Substitutions in a minibinder against a YCII-related protein

The target is a YCII-related domain-containing protein from Bacillota.

Target sequence: MREYIYVLKLKQAYHDEKSWTKVHHKIIEEHFMRLKKHCEEGLVVTAGKTDAVDEKGFGIVVFLAENDEEAEVFMKEDPAVLKGMMTAEVFPYRTALLKK

Starting binder sequence: SMNYTEEELEEKSNEELLDILREQARGASQELDFEVFFAKYALEEGESKEKIKELLEKLIEEAKERSDERSEYIIKVAKIVLERLNQ

Predicted starting complex, target first:
């Protein structure tokens, strides 16, 4: 297992939560619940997002995968990416410090 | 410092209590904020009492893992809503 990070950005159309439909809310719920489950299982090391939700905003997911190809699959399977609310890019990564 | 007393909280609607929860959860953690967001949306959309209870129970469980005054207040407010849904 190797460490990777994927960086998430909400597409501009979704920067205002007030504009989200029921489908959008469901996608975000699925996205969060998937990350929470993988974090509880140890596959996701940490996940978070900026307070900003505009063009400066982003989220991160630090996670474990066997190789680059599996890491890309894991990122692309994120419901927010798969269903088109967010864009993402994955990189090899190494956590240097993590507070206990 | 703007915490309501228990008597004041009992006078509020579930919608108002969930708004209070959202404000408090934003100051606590992103996880708690999402959990309140999901519960609030479920109430607004008229989801089943069962679903809303499940979300609130999860919120309370996560808040109990913290050891701060804000989380205790979140638990207090969430329990009022949960108790009303049990009636």
């Amino acid at each position: 297992m190797r460490e990777y990070i994927y960086v998430l950005k909400l597409k501009q159309a979704y920067h205002d939560e007030k504009s989200w439909t029921k489908v959008h809310h469901k996608i975000i719920e699925e996205h969060f619940m998937r990350l929470k489950k993988h974090c509880e299982e140890g596959l996701v090391v940490t996940a978070g997002k900026t307070d900003a939700v505009d063009e400066k905003g982003f989220g991160i997911v630090v996670f474990l995968a066997e190789n680059d190809e599996e890491a890309e699959v894991f990122m692309k399977e994120d419901p927010a990416v798969l269903k088109g609310m967010m864009t993402a890019e994955v990189f090899p990564y190494r956590t240097a410090l993590l507070k206990k | 410092s703007m915490n309501y007393t228990e008597e004041e909280l009992e006078e509020k609607s579930n919608e108002e209590l969930l708004d209070i929860l959202r404000e408090q959860a934003r100051g606590a953690s992103q996880e708690l904020d999402f959990e309140v967001f999901f519960a609030k949306y479920a109430l607004e959309e008229g989801e089943s009492k069962e679903k809303i209870k499940e979300l609130l129970e999860k919120l309370i469980e996560e808040a109990k893992e913290r050891s701060d005054e804000r989380s205790e207040y979140i638990i207090k407010v969430a329990k009022i809503v949960l108790e009303r849904l049990n009636q």

Every structure here, and every gain, loss or lack of change, is a computational estimate rather than a measurement.

Is the starting binder improved by F38M/E62V? Its Phe38, in helix 3, lies against target Glu29, Phe32 and Met33, and its Glu62, in helix 4, forms a salt bridge with target Lys36. It appears not; predicted binding worsens. The mutant has no reliable bound position. Losing the aromatic ring, the charge or both could be responsible, and the starting design remains the current lead.

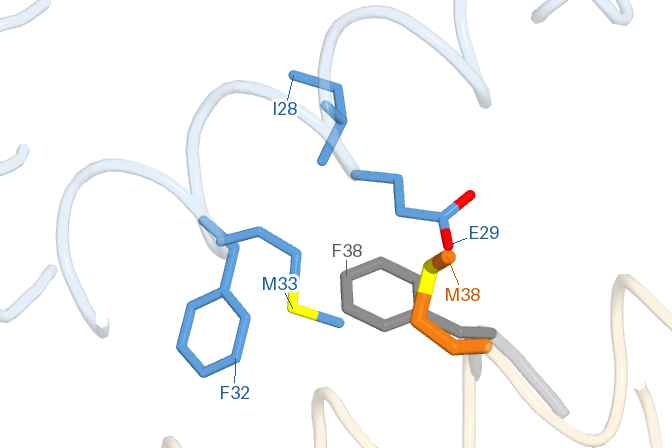
F38M laid onto the starting pose, with the old side chain gray, the new one orange, and target Ile28, Glu29, Phe32 and Met33 blue. Each close-up shows one of several predicted models, with close polar atoms joined by dashes; a bond that most other predictions lack is treated as absent in the text.

Does E62Q, which changes only that partner of target Lys36, make the binder hold on more tightly? Seemingly not; its predicted grip loosens, and no dependable complex emerges. Glutamine is about the size of glutamate but neutral, which suggests that the negative charge matters here.

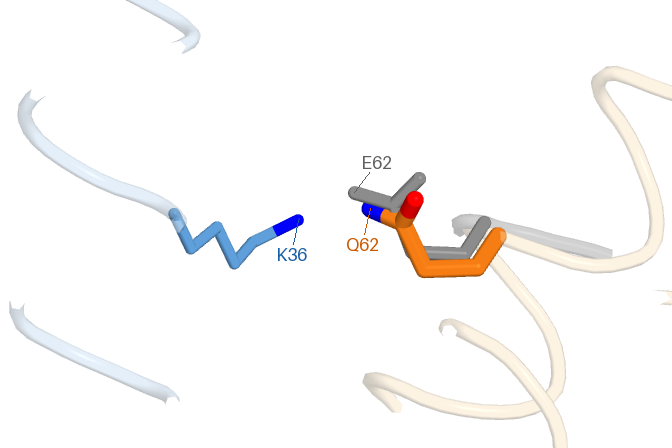
E62Q with target Lys36.

What does E47H, at a binder loop residue that only grazes target Lys22, do to complex formation? Formation is predicted to be disfavoured. The mutant cannot be placed with confidence, and so faint an original contact does little to explain why.

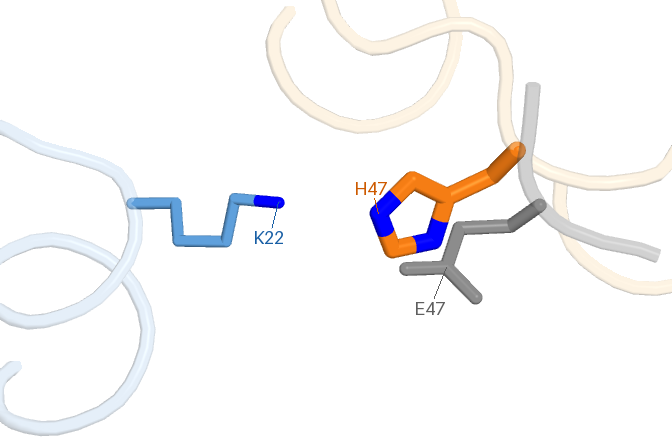
E47H with target Lys22.

Is complex formation favoured or disfavoured by E31Q? Binder Glu31, in helix 3, rests on target Phe32 and pairs with target Lys36. The prediction is that formation is disfavoured, with the binding geometry left uncertain. An amide could still lie on the ring but cannot form a salt bridge, so the lost charge is the likely cause.

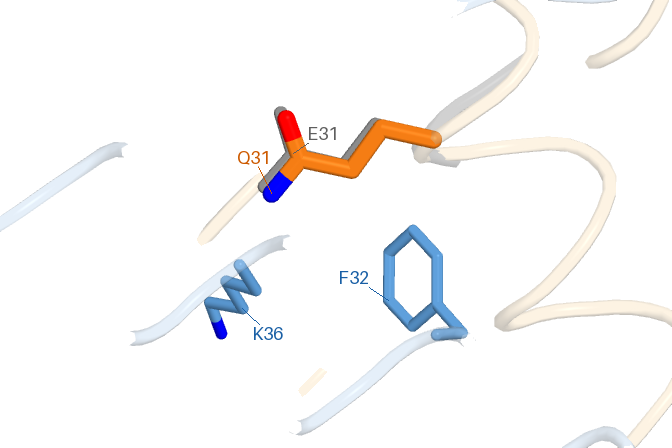
E31Q with target Phe32 and Lys36.

Is the binder improved by E47R, which reverses the charge of the loop glutamate near target Lys22? It appears not; computed binding worsens, and there is no trustworthy pose to inspect. Arginine may be repelled by the lysines on this part of the target.

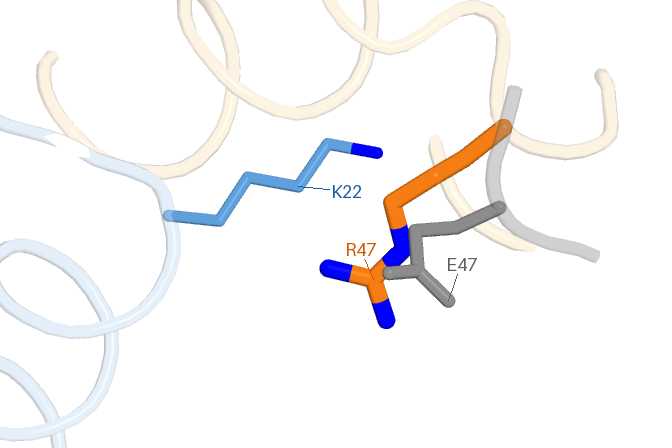
E47R with target Lys22.

Does the Q30R mutant hold the target more tightly? Binder Gln30, in helix 3, lies along target Lys49. Seemingly not; the modelled grip loosens, and the binder finds no convincing position. A longer, positively charged side chain is plausibly a poor neighbour for that lysine.

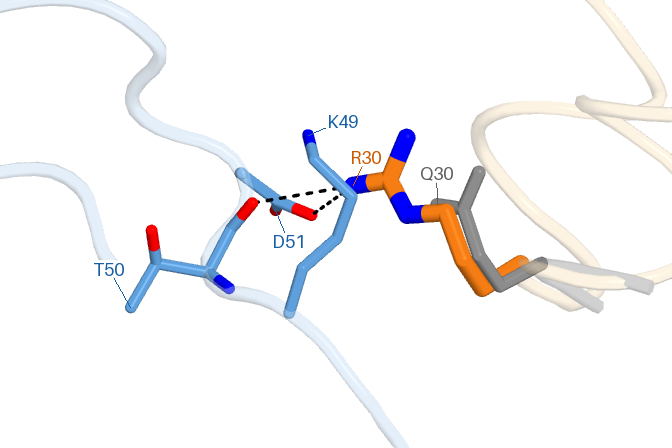
Q30R with target Lys49, Thr50 and Asp51.

How does E47L/E62L affect complex formation, with leucines replacing the binder glutamates that brush target Lys22 and pair with target Lys36? Formation is predicted to be disfavoured, and the new contacts cannot be read reliably. The two effects are inseparable, though the result fits a preference for acids at both positions. The starting design is still the current lead.

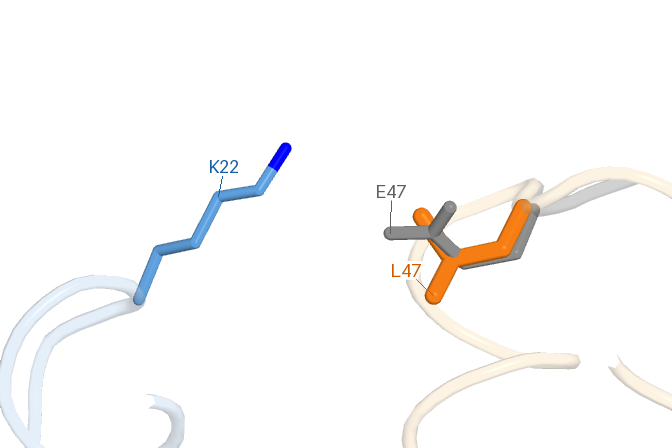
E47L laid onto the starting pose, with target Lys22.

Is complex formation favoured or disfavoured by F37W? Binder Phe37, in helix 3, sits against target Glu17, Trp20 and His25. Neither; predicted formation is about the same. Tryptophan keeps those neighbours, reaches target Ile28 and hydrogen bonds to target Glu17, but binder Arg22 loses its salt bridge to that glutamate. The gains and the loss may cancel, and the substitution is not kept.

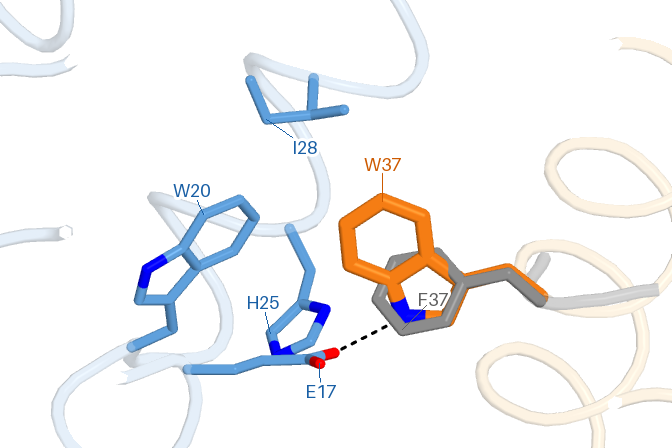
F37W with target Glu17, Trp20, His25 and Ile28.

Is the binder improved by E45D, which shortens a helix 3 residue that scarcely meets target Lys22? It appears so, and the predicted gain is large. Asp45 settles against that lysine and hydrogen bonds to target His25. Nearby, binder Phe37 reaches target Ile28, and binder Tyr41 gains packing and a hydrogen bond with target Glu17. With the charge unchanged, the shorter side chain probably lets this end of the helix seat better. This mutant becomes the current lead.

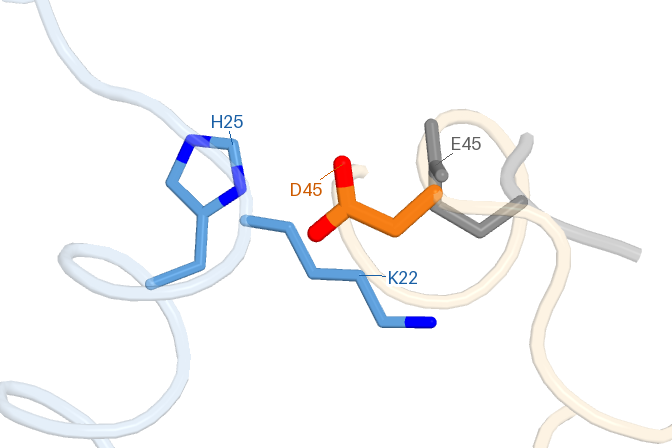
E45D with target Lys22 and His25.

Does E35L tighten the binder's hold? Its Glu35, in helix 3, forms a salt bridge with target Lys36. Seemingly yes; predicted binding improves. Leu35 makes only glancing contact with target Met33, while binder Glu62 regains the bridge to Lys36 that it had in the starting design. That lysine may have had more acidic neighbours than it could use, so removing one could ease repulsion among them. E35L joins the current lead.

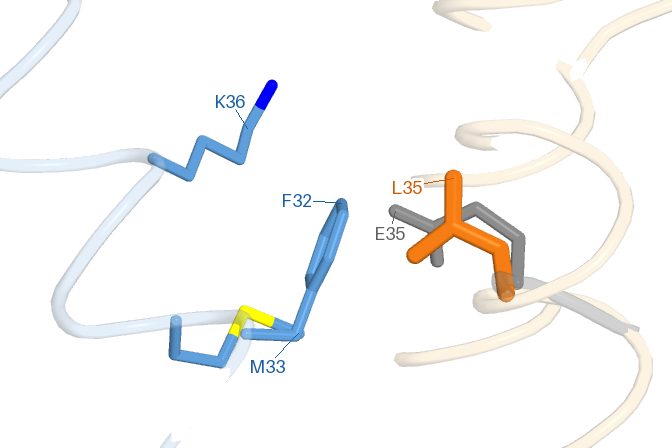
E35L with target Phe32, Met33 and Lys36.

What happens to complex formation with Y41S/D45T? In helix 3, binder Tyr41 touches target Glu17 and His25 and hydrogen bonds to the former, while binder Asp45 rests on target Lys22 and bonds to His25. Formation is predicted to be strongly disfavoured. Ser41 touches and hydrogen bonds to His25 but misses Glu17, and Thr45 keeps only the Lys22 contact. Binder Phe34 also leaves target Ile28, and binder Glu62 comes near the like charge of target Glu40. Either substitution could have unseated this end of the helix, and neither is kept.

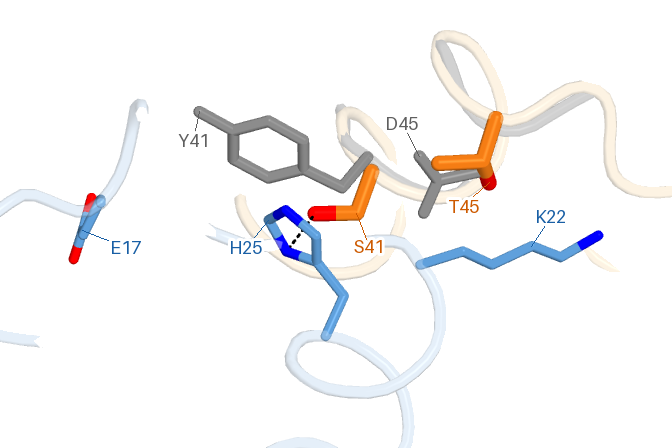
Y41S/D45T with target Glu17, Lys22 and His25.

Is complex formation favoured or disfavoured by Y41R/E69K? This replaces the same tyrosine, beside target Glu17 and His25, along with binder Glu69 in helix 5, which has no lasting target contact. It is strongly disfavoured in the prediction, so the current lead stands. Arg41 touches only His25, despite a charge that might suit Glu17, and Lys69 stays out of the interface. Binder Arg22, Gln30 and Phe34 lose their links to target Glu17, Asp51 and Ile28 respectively, and binder Glu47 and Glu62 approach target acids. Both mutants lacking Tyr41 fare badly, which points to the tyrosine, although neither isolates it.

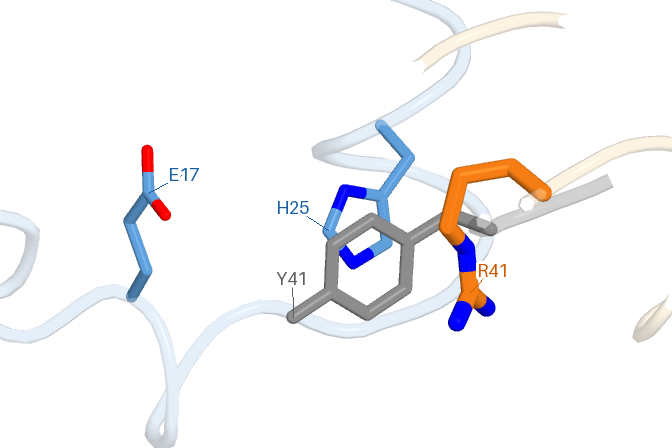
Y41R with target Glu17 and His25.

Is the binder improved by F34L/F37M? In helix 3, its Phe34 contacts target Ile28, Phe32 and Lys49, and its Phe37 contacts target Glu17, Trp20 and His25. It appears not; predicted binding hardly changes, and the pair is not carried forward. Leu34 retains only Phe32, Met37 skims Glu17 and Ile28, and binder Tyr41 stops packing against Glu17. A new contact between binder Lys58 and target Met33 may partly compensate, but neither ring seems essential.

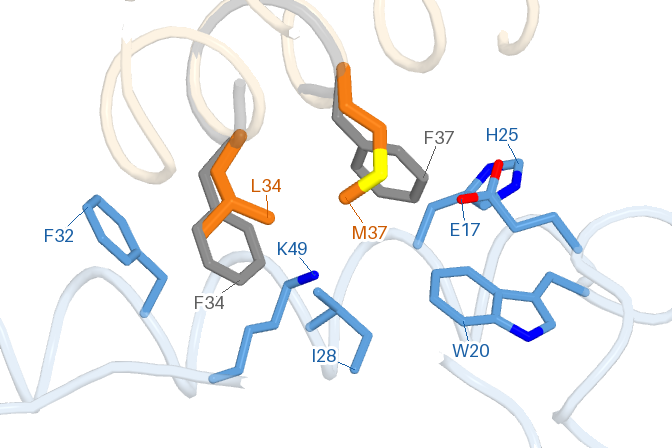
F34L/F37M with target Glu17, Trp20, His25, Ile28, Phe32 and Lys49.

Does the E47R/K51I mutant hold on more tightly? In the current lead, loop residue Glu47 forms a salt bridge with target Lys26, and Lys51 in helix 4 forms another with target Glu29. Seemingly not; its predicted grip loosens greatly, and no credible complex remains. Removing both charge pairs, and putting arginine near a lysine, is the likely reason. The current lead is unchanged.

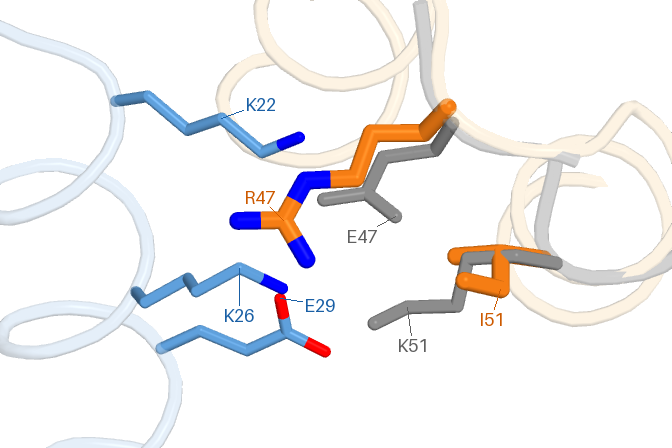
E47R/K51I laid onto the earlier design's pose, with target Lys22, Lys26 and Glu29.

What does K58M/E65K do to complex formation? Both positions are in binder helix 4, where Lys58 just reaches target Met33 and Glu65 makes no persistent contact. Formation is predicted to be favoured. Met58 packs against Met33, while Lys65 remains unengaged. Covering a hydrophobic target residue with an uncharged, flexible side chain is a plausible explanation, though an effect of the charge change at 65 cannot be excluded. Both substitutions enter the current lead.

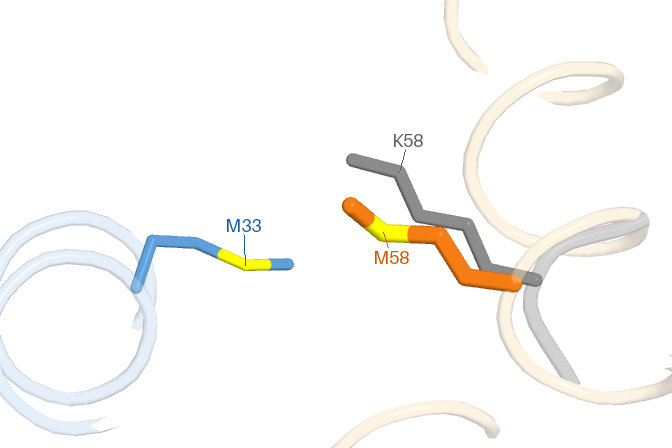
K58M with target Met33.

Is complex formation favoured or disfavoured by Q24E/F37M? Binder Gln24, in helix 2, has no regular target partner, and binder Phe37 now lies against target Glu17 and Trp20. It is favoured, according to the prediction. Glu24 likewise finds no partner, Met37 rests on Trp20, and binder Tyr41 shifts its packing from Glu17 to Trp20 while keeping its hydrogen bond. Methionine may leave the tyrosine more room, but F37M brought no net gain alongside F34L and cannot be credited alone. Both substitutions are kept.

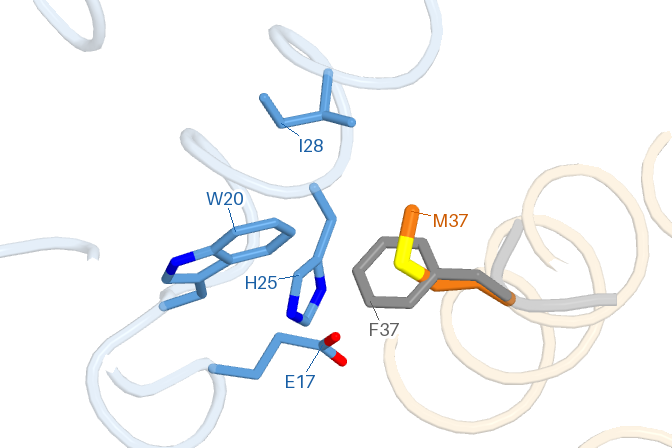
F37M with target Glu17, Trp20, His25 and Ile28.

The best design overall carries Q24E/E35L/F37M/E45D/K58M/E65K. It has a confidently modelled interface and is predicted to bind far better than the starting design.

Final binder sequence: SMNYTEEELEEKSNEELLDILREEARGASQELDFLVMFAKYALEDGESKEKIKELLEMLIEEAKKRSDERSEYIIKVAKIVLERLNQ

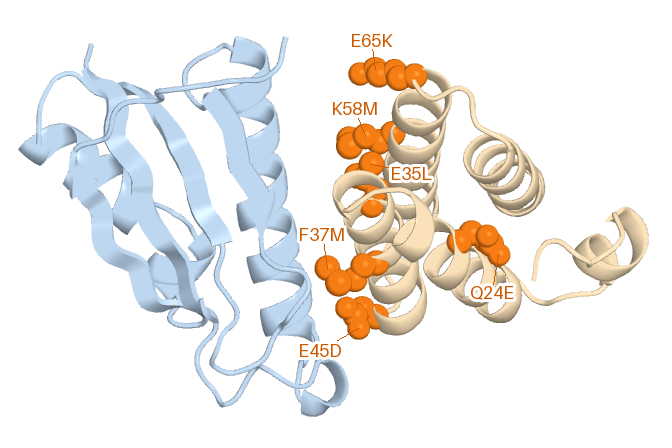
The whole final complex, with the target pale blue, the binder pale orange, and side chains that differ from the start as orange spheres.

What does this target want from a binder? The predictions favour a hydrophobic face along helix 3, supported by helix 4. Binder Phe38 covers target Ile28, Glu29, Phe32 and Met33, binder Phe34 meets target Phe32 and Lys49, binder Met37 lies on target Trp20, and binder Met58 lies on target Met33 and Lys36. Positions 34 and 37 tolerate other hydrophobic side chains, and leucine does better than glutamate at 35. Further along, the predictions favour tyrosine at 41, reaching target Glu17, Trp20 and His25, and the short acid aspartate at 45, against target Lys22 and His25.

Around that face they favour complementary charges: binder Glu31 and Glu62 with target Lys36, binder Glu47 with target Lys26, binder Lys51 with target Glu29, and binder Arg22 with target Glu17. Neutral Gln30 suits its place, hydrogen bonding to target Asp51 and the backbone of target Lys49. The changes to avoid in the binder are neutralising 31 or 62, replacing the acid at 47, and putting arginine at 30. Giving up Phe38, Tyr41 or Lys51 also looks risky, though that evidence comes only from paired substitutions.